The target is the VRR-NUC domain-containing protein from Pseudomonadota, and the binder is a minibinder of 91 residues.

Target sequence, which may be one domain of the protein: MRESKIEAYLVQRVKALGGEVRKVKWIGRNSAPDRIVMLPDNTFWAELKATGEKPTAAQIREHKRMRDMGQRVEVIDSIERIEELLG

Starting binder: MSERERGLEELERLLKELEEVAEEILEEVSKVGSEEDLEEVRKQLKSIISAAKKAIKRAKKTGDSAKAAIMISSLISILRYVKMELEELRS

Structure prediction before any mutation:
Amino acid sequence: MRESKIEAYLVQRVKALGGEVRKVKWIGRNSAPDRIVMLPDNTFWAELKATGEKPTAAQIREHKRMRDMGQRVEVIDSIERIEELLG
Amino acid sequence: MSERERGLEELERLLKELEEVAEEILEEVSKVGSEEDLEEVRKQLKSIISAAKKAIKRAKKTGDSAKAAIMISSLISILRYVKMELEELRS
């Protein structure tokens, strides 16, 4: 499944739950996640991937750095993952 | 003051804090980024603040402020992290 289809599903599901998905521009950070999922009691940074794609090594390092600083970062590479997160 | 009124006052305090951090981010972007970067970040921050305002509007309608407070607090944490990253670009 293409990343754009996974994104469309995420947006639809989050809106159905009363939330919002927003794209975020980073300055100086090329491997940071570029979306925020905003839900009541379930707000997090999201890294979207097409089916079968994994985060790059640089993305994995950046996600770890962000988590070490108290940020919640989730990788979303399937509809099943979306349902696990939004459930 | 009722619990409902207290919850709504907390939401307004959280929104004010979110807006203050957003202005601080714009100040940092003006130091390290282009004019185009500043306009794009301004649009993104307005969009995030709009989502927070929608959550407050929903909380006023339902009387349940707890979930909106958690969401806005998470957004404040997110923006403070973004601000810290911009400050590191200057150093």

The structures here are computed, not measured, and so is every outcome: a binding effect on this page is a prediction.

The first design carries the replacement M84L, on the binder's third helix, and is expected to be a weaker binder than the starting design, which remains the best design so far. Met84 packs against the target's Met69, whereas Leu84 hardly reaches it. Two neighbouring contacts also go: Ile70 with the target's Asp41, and the salt bridge from Glu88 to the target's Arg65. The shorter reach of leucine probably accounts for part of the loss.

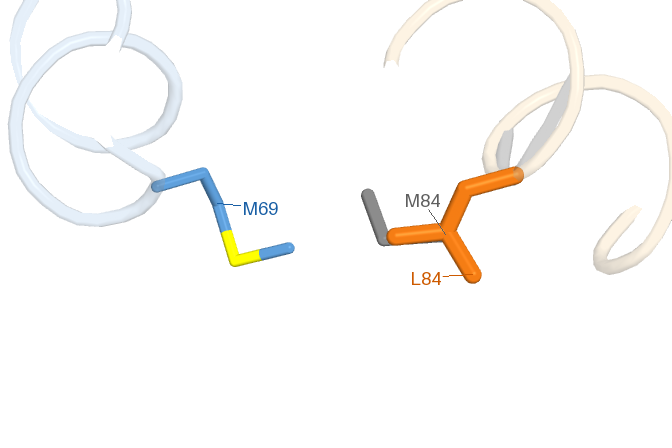
M84L, with the old side chain in gray, the new one in orange and the target's Met69 in blue. Dashes in these pictures mark polar contacts in a single prediction; the text follows the consensus of the predictions, so the two can differ.

L75D, also on helix 3, underperforms the best design so far by a wide margin in silico, and is not kept. Leu75 rests on the target's Met38, a nonpolar partner. With Asp75 the binder is no longer placed on the target with any confidence, so there are no new contacts to read. A likely reason is that a charged side chain is a poor match for a nonpolar surface.

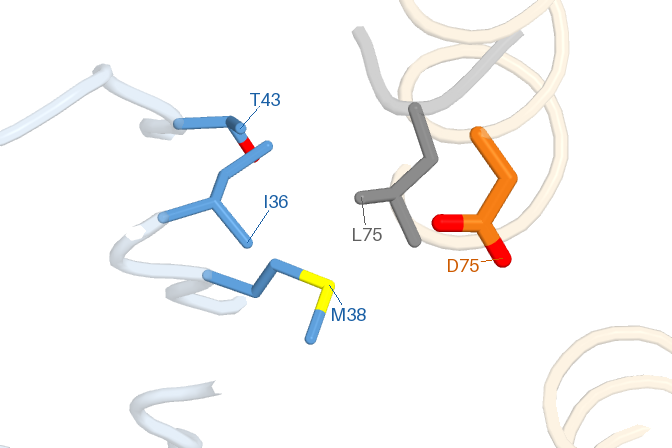
L75D, shown with the target's Ile36, Met38 and Thr43.

Position 84 returns with M84F, and this time computed binding stays about level, so the best design so far is unchanged. Phe84 keeps the packing on the target's Met69. Glu88 loses its salt bridges with the target's Arg29 and Arg65, yet the prediction hardly moves. Phenylalanine is large and nonpolar, which may be enough to hold the methionine contact.

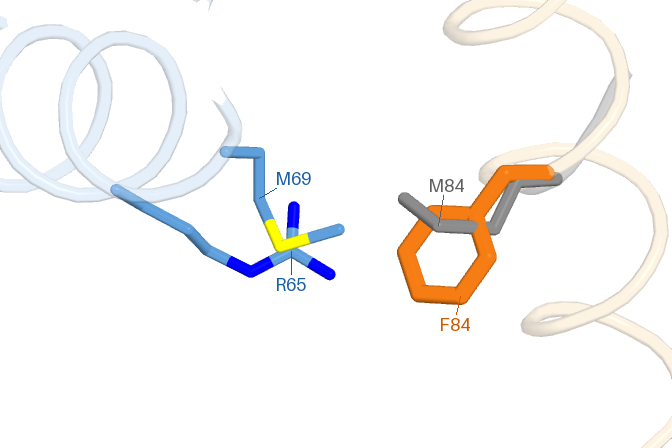
M84F, shown with the target's Arg65 and Met69.

Q44R changes a residue on helix 2, and computed binding goes down sharply; the replacement is dropped. Gln44 lies against the target's Val24, with the target's Lys23 and Lys25 on either side of that residue in the chain. The model with Arg44 has no trustworthy placement on the target, so its contacts cannot be compared. Repulsion between the new positive charge and those lysines is a plausible cause.

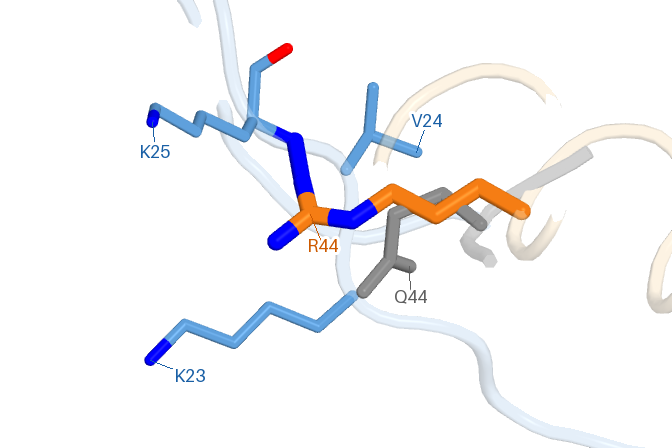
Q44R, shown with the target's Lys23, Val24 and Lys25.

Next comes Y81K, on helix 3, which is expected to be a far weaker binder than the best design so far and is not carried forward. Tyr81 is one of the busiest residues in the interface: it packs on the target's Trp26, Met66, Met69 and Gln71 and hydrogen-bonds to Arg65. Once Lys81 takes its place, the predicted complex loses its confident arrangement. Lysine has no aromatic ring to cover this patch, and it brings a positive charge near Arg65, so either could contribute.

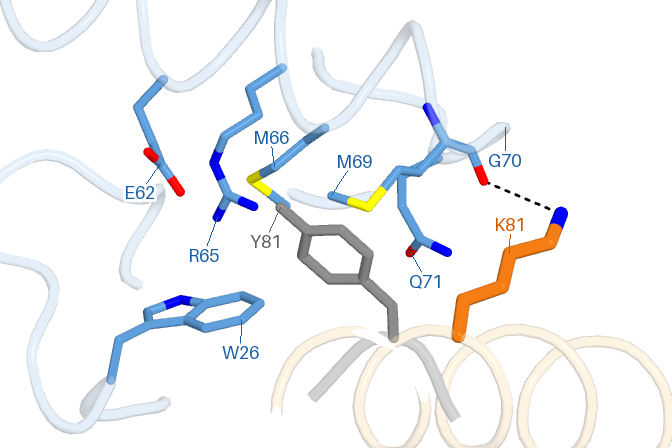
Y81K, shown with the target's Trp26, Glu62, Arg65, Met66, Met69, Gly70 and Gln71.

Y81H tests the same position and performs about as well in silico as the best design so far, which stays in place. His81 keeps the packing on the target's Met66, Met69 and Gln71, but gives up Trp26 and the hydrogen bond to Arg65. Histidine is smaller than tyrosine but still aromatic, and the ring may be what preserves the essential packing.

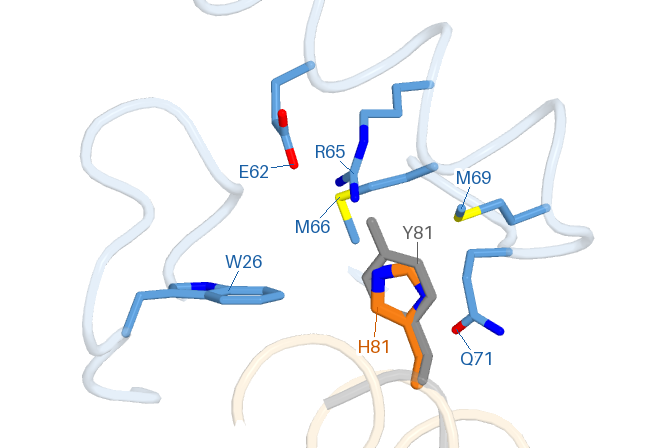
Y81H, shown with the target's Trp26, Glu62, Arg65, Met66, Met69 and Gln71.

With S74R on helix 3, computed binding goes down, and the serine is retained. Ser74 packs on the target's Thr43, and so does Arg74. Nearby, Lys67 gains packing on the target's Asp41 and Met71 gains contacts with Pro40, while Ile70 loses Asp41. These contacts do not explain the drop; the cost of fitting a large charged side chain where a small one sat is only a possibility.

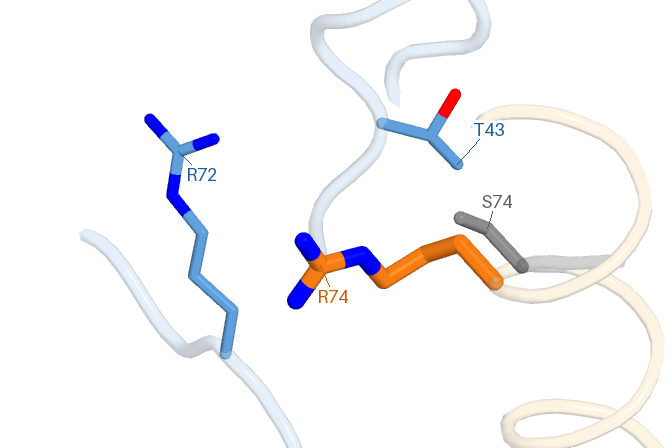
S74R, shown with the target's Thr43 and Arg72.

I78M, in the middle of the helix 3 interface, outperforms the best design so far in silico and takes its place, so Met78 is carried forward. Ile78 packs on the target's Ile36 and Trp45. Met78 keeps both and adds Thr43 and Phe44. Methionine is longer than isoleucine and still nonpolar, which probably lets it cover more of this largely nonpolar strand surface.

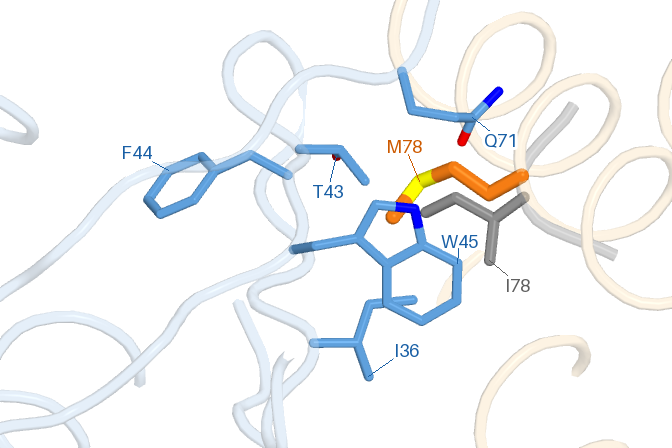
I78M, shown with the target's Ile36, Thr43, Phe44, Trp45 and Gln71.

L89E, near the end of helix 3, is expected to be a weaker binder than the Met78 design, and is left out. Leu89 packs on the target's Ile27 and Gly28; Glu89 keeps only Gly28. Losing a nonpolar contact with isoleucine, which a charged side chain replaces poorly, is the likely cost.

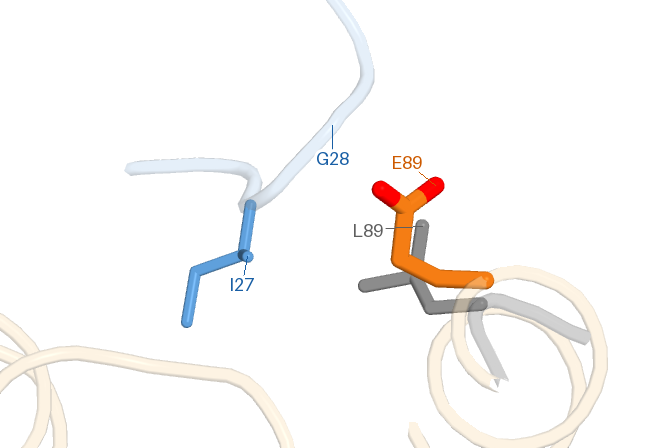
L89E, shown with the target's Ile27 and Gly28.

Q44E goes back to helix 2 and leaves computed binding about where it was, so Gln44 stays. In the current best design, Gln44 makes only slight contact with the target's Lys23, Val24 and Lys25. Glu44 packs on Val24 and Lys25, and its side chain hydrogen-bonds to the backbone of Lys25. Asp37 and Glu85 each gain a packing contact too, with Lys25 and Trp26. A negative charge suits a lysine-rich stretch, but the contacts do not show why these gains bring no predicted benefit.

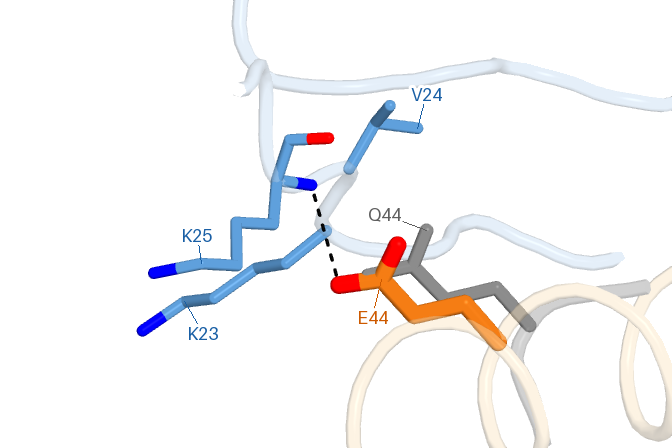
Q44E, shown with the target's Lys23, Val24 and Lys25.

K67R, on helix 3, makes no clear difference to computed binding, and Lys67 is kept. Lysine and arginine here do the same job: each packs on the target's Pro40 and Asp41 and forms a salt bridge with Asp41. The shared positive charge is a simple explanation for the even result.

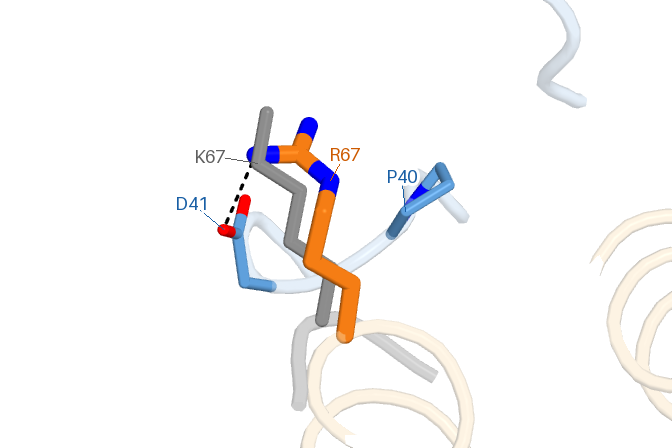
K67R, shown with the target's Pro40 and Asp41.

Y81S underperforms the best design so far heavily in silico and is discarded. Tyr81 still has its full set of partners on the target: Trp26, Met66, Met69, Gln71 and Arg65. Ser81 retains only Gln71. Glu85 picks up packing on Trp26, but this does not make up the difference. Serine is probably too small to fill the space left by the ring.

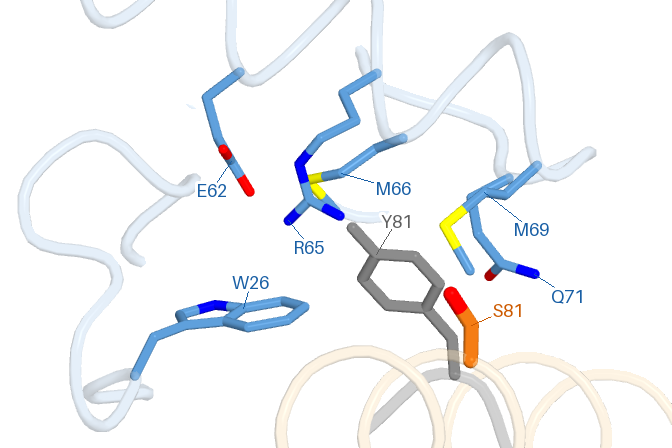
Y81S, shown with the target's Trp26, Glu62, Arg65, Met66, Met69 and Gln71.

In L75M, one nonpolar side chain replaces another on helix 3, and the result is expected to be a weaker binder; Leu75 remains. It packs on the target's Met38 and Thr43, while Met75 holds only Met38. The lost threonine contact may contribute, and it appears that being nonpolar is not sufficient at this position.

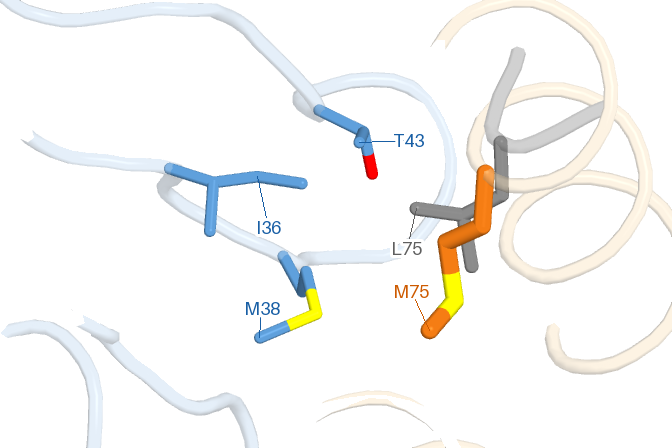
L75M, shown with the target's Ile36, Met38 and Thr43.

A55L, on helix 2, sends computed binding up, and the design carrying both Met78 and Leu55 becomes the best so far. Ala55 has no steady contact with the target, whereas Leu55 packs on the target's Met38. Elsewhere, the backbone of Ser47 gains a hydrogen bond to Arg22, Ile48 packs on Arg22 and Glu85 packs on Trp26, while Met71 loses Met38 and Met78 loses Thr43. The larger nonpolar side chain meeting a methionine is a reasonable explanation for the gain.

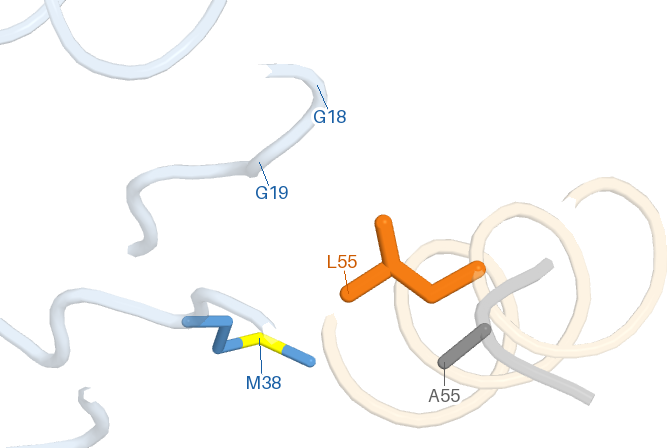
A55L, shown with the target's Gly18, Gly19 and Met38.

E85D, on helix 3, comes out roughly equal to the best design so far in silico, and Glu85 stays. Glu85 packs on the target's Trp26 and forms salt bridges with Arg29 and Arg65, despite sitting close to the like-charged Glu62. Asp85 keeps Trp26 and the Arg29 salt bridge, adds packing on Arg29 and loses Arg65. The negative charge is preserved, which may be why so little changes.

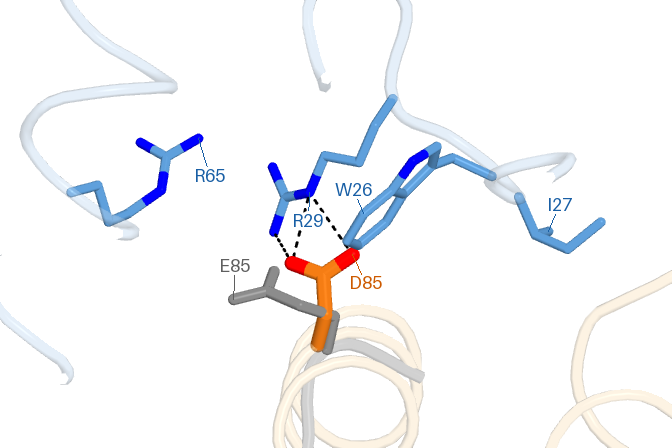
E85D, shown with the target's Trp26, Ile27, Arg29 and Arg65.

Y81G is expected to be a much weaker binder than the best design so far, and is not adopted. Gly81 has no side chain, and all that remains of tyrosine's contacts is a faint touch on the target's Met69 and Gln71. Val41 gains packing on Ile27, and Ile48 and Leu75 both gain Ile36, without rescuing the prediction. The missing ring is again the likeliest reason.

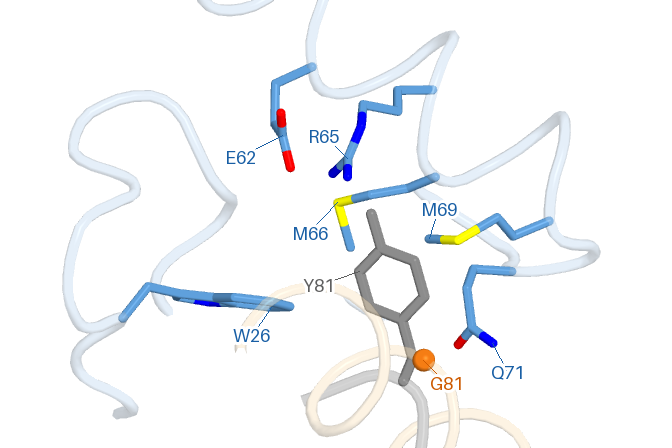
Y81G, shown with the target's Trp26, Glu62, Arg65, Met66, Met69 and Gln71.

S47G, on helix 2, barely shifts computed binding, and Ser47 is kept. Ser47 hydrogen-bonds to the target's Arg22 through both its backbone and its side chain; Gly47 has only marginal contact there. Leu55 also loses its packing on Met38. The contacts alone would suggest a penalty, so they do not explain the even result.

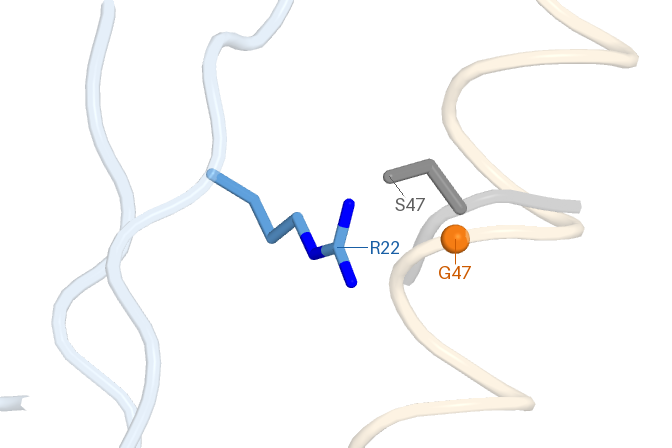
S47G, shown with the target's Arg22.

D37E, also on helix 2, ends about level with the best design so far in silico, which therefore stands. Asp37 forms a salt bridge with the target's Lys25 and packs on Ile27. Glu37 keeps the Ile27 packing but not the salt bridge. That bridge may contribute little to the predicted binding.

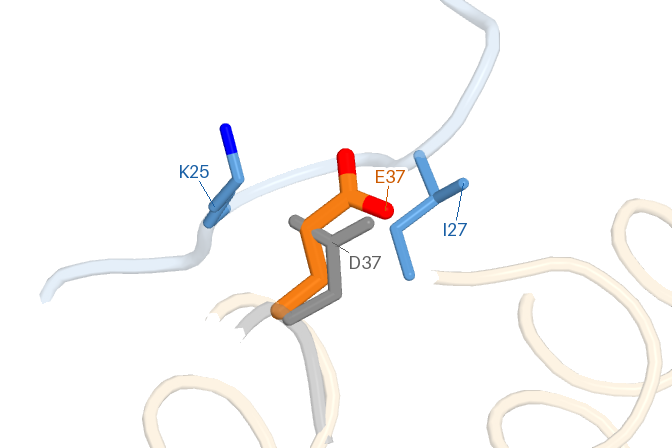
D37E, shown with the target's Lys25 and Ile27.

The overall best is the starting design with I78M and A55L, and it is expected to be a far stronger binder than the start.

Final binder: MSERERGLEELERLLKELEEVAEEILEEVSKVGSEEDLEEVRKQLKSIISAAKKLIKRAKKTGDSAKAAIMISSLISMLRYVKMELEELRS

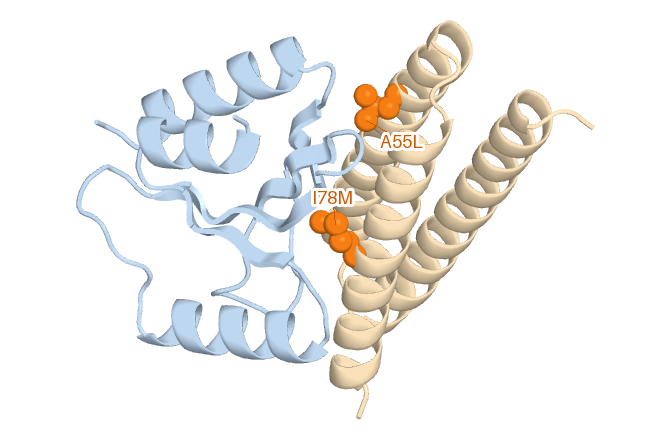
The whole final complex, with the target in pale blue, the binder in pale orange and the side chains that differ from the start as orange spheres.

What the predictions favor is a nonpolar core on helices 2 and 3, with charge kept to the places that match the target. Position 81 matters most clearly: it needs an aromatic side chain over the target's Met66, Met69 and Gln71. Tyrosine and histidine score alike, while lysine, serine and glycine all fall far behind. Position 78 favors a long, nonpolar methionine against Ile36, Phe44 and Trp45, and position 55 a leucine against Met38. Position 75 favors leucine specifically, since methionine is worse there and aspartate much worse. Position 84 accepts methionine or phenylalanine against Met69, but not leucine, and position 89 favors leucine over glutamate beside Ile27.

Around the target's Lys23 and Lys25, position 44 tolerates a neutral or negative side chain, and arginine is best avoided. A negative charge at 85 suits Arg29, and a positive one at 67 suits Asp41; in each case the two side chains tried are about equal. At 74, small serine is preferred to arginine, for reasons the contacts leave open. Positions 37 and 47 look forgiving, as losing a salt bridge or hydrogen bonds there costs little in the predictions. Not every polar contact that can be drawn, then, is one the predicted binding depends on.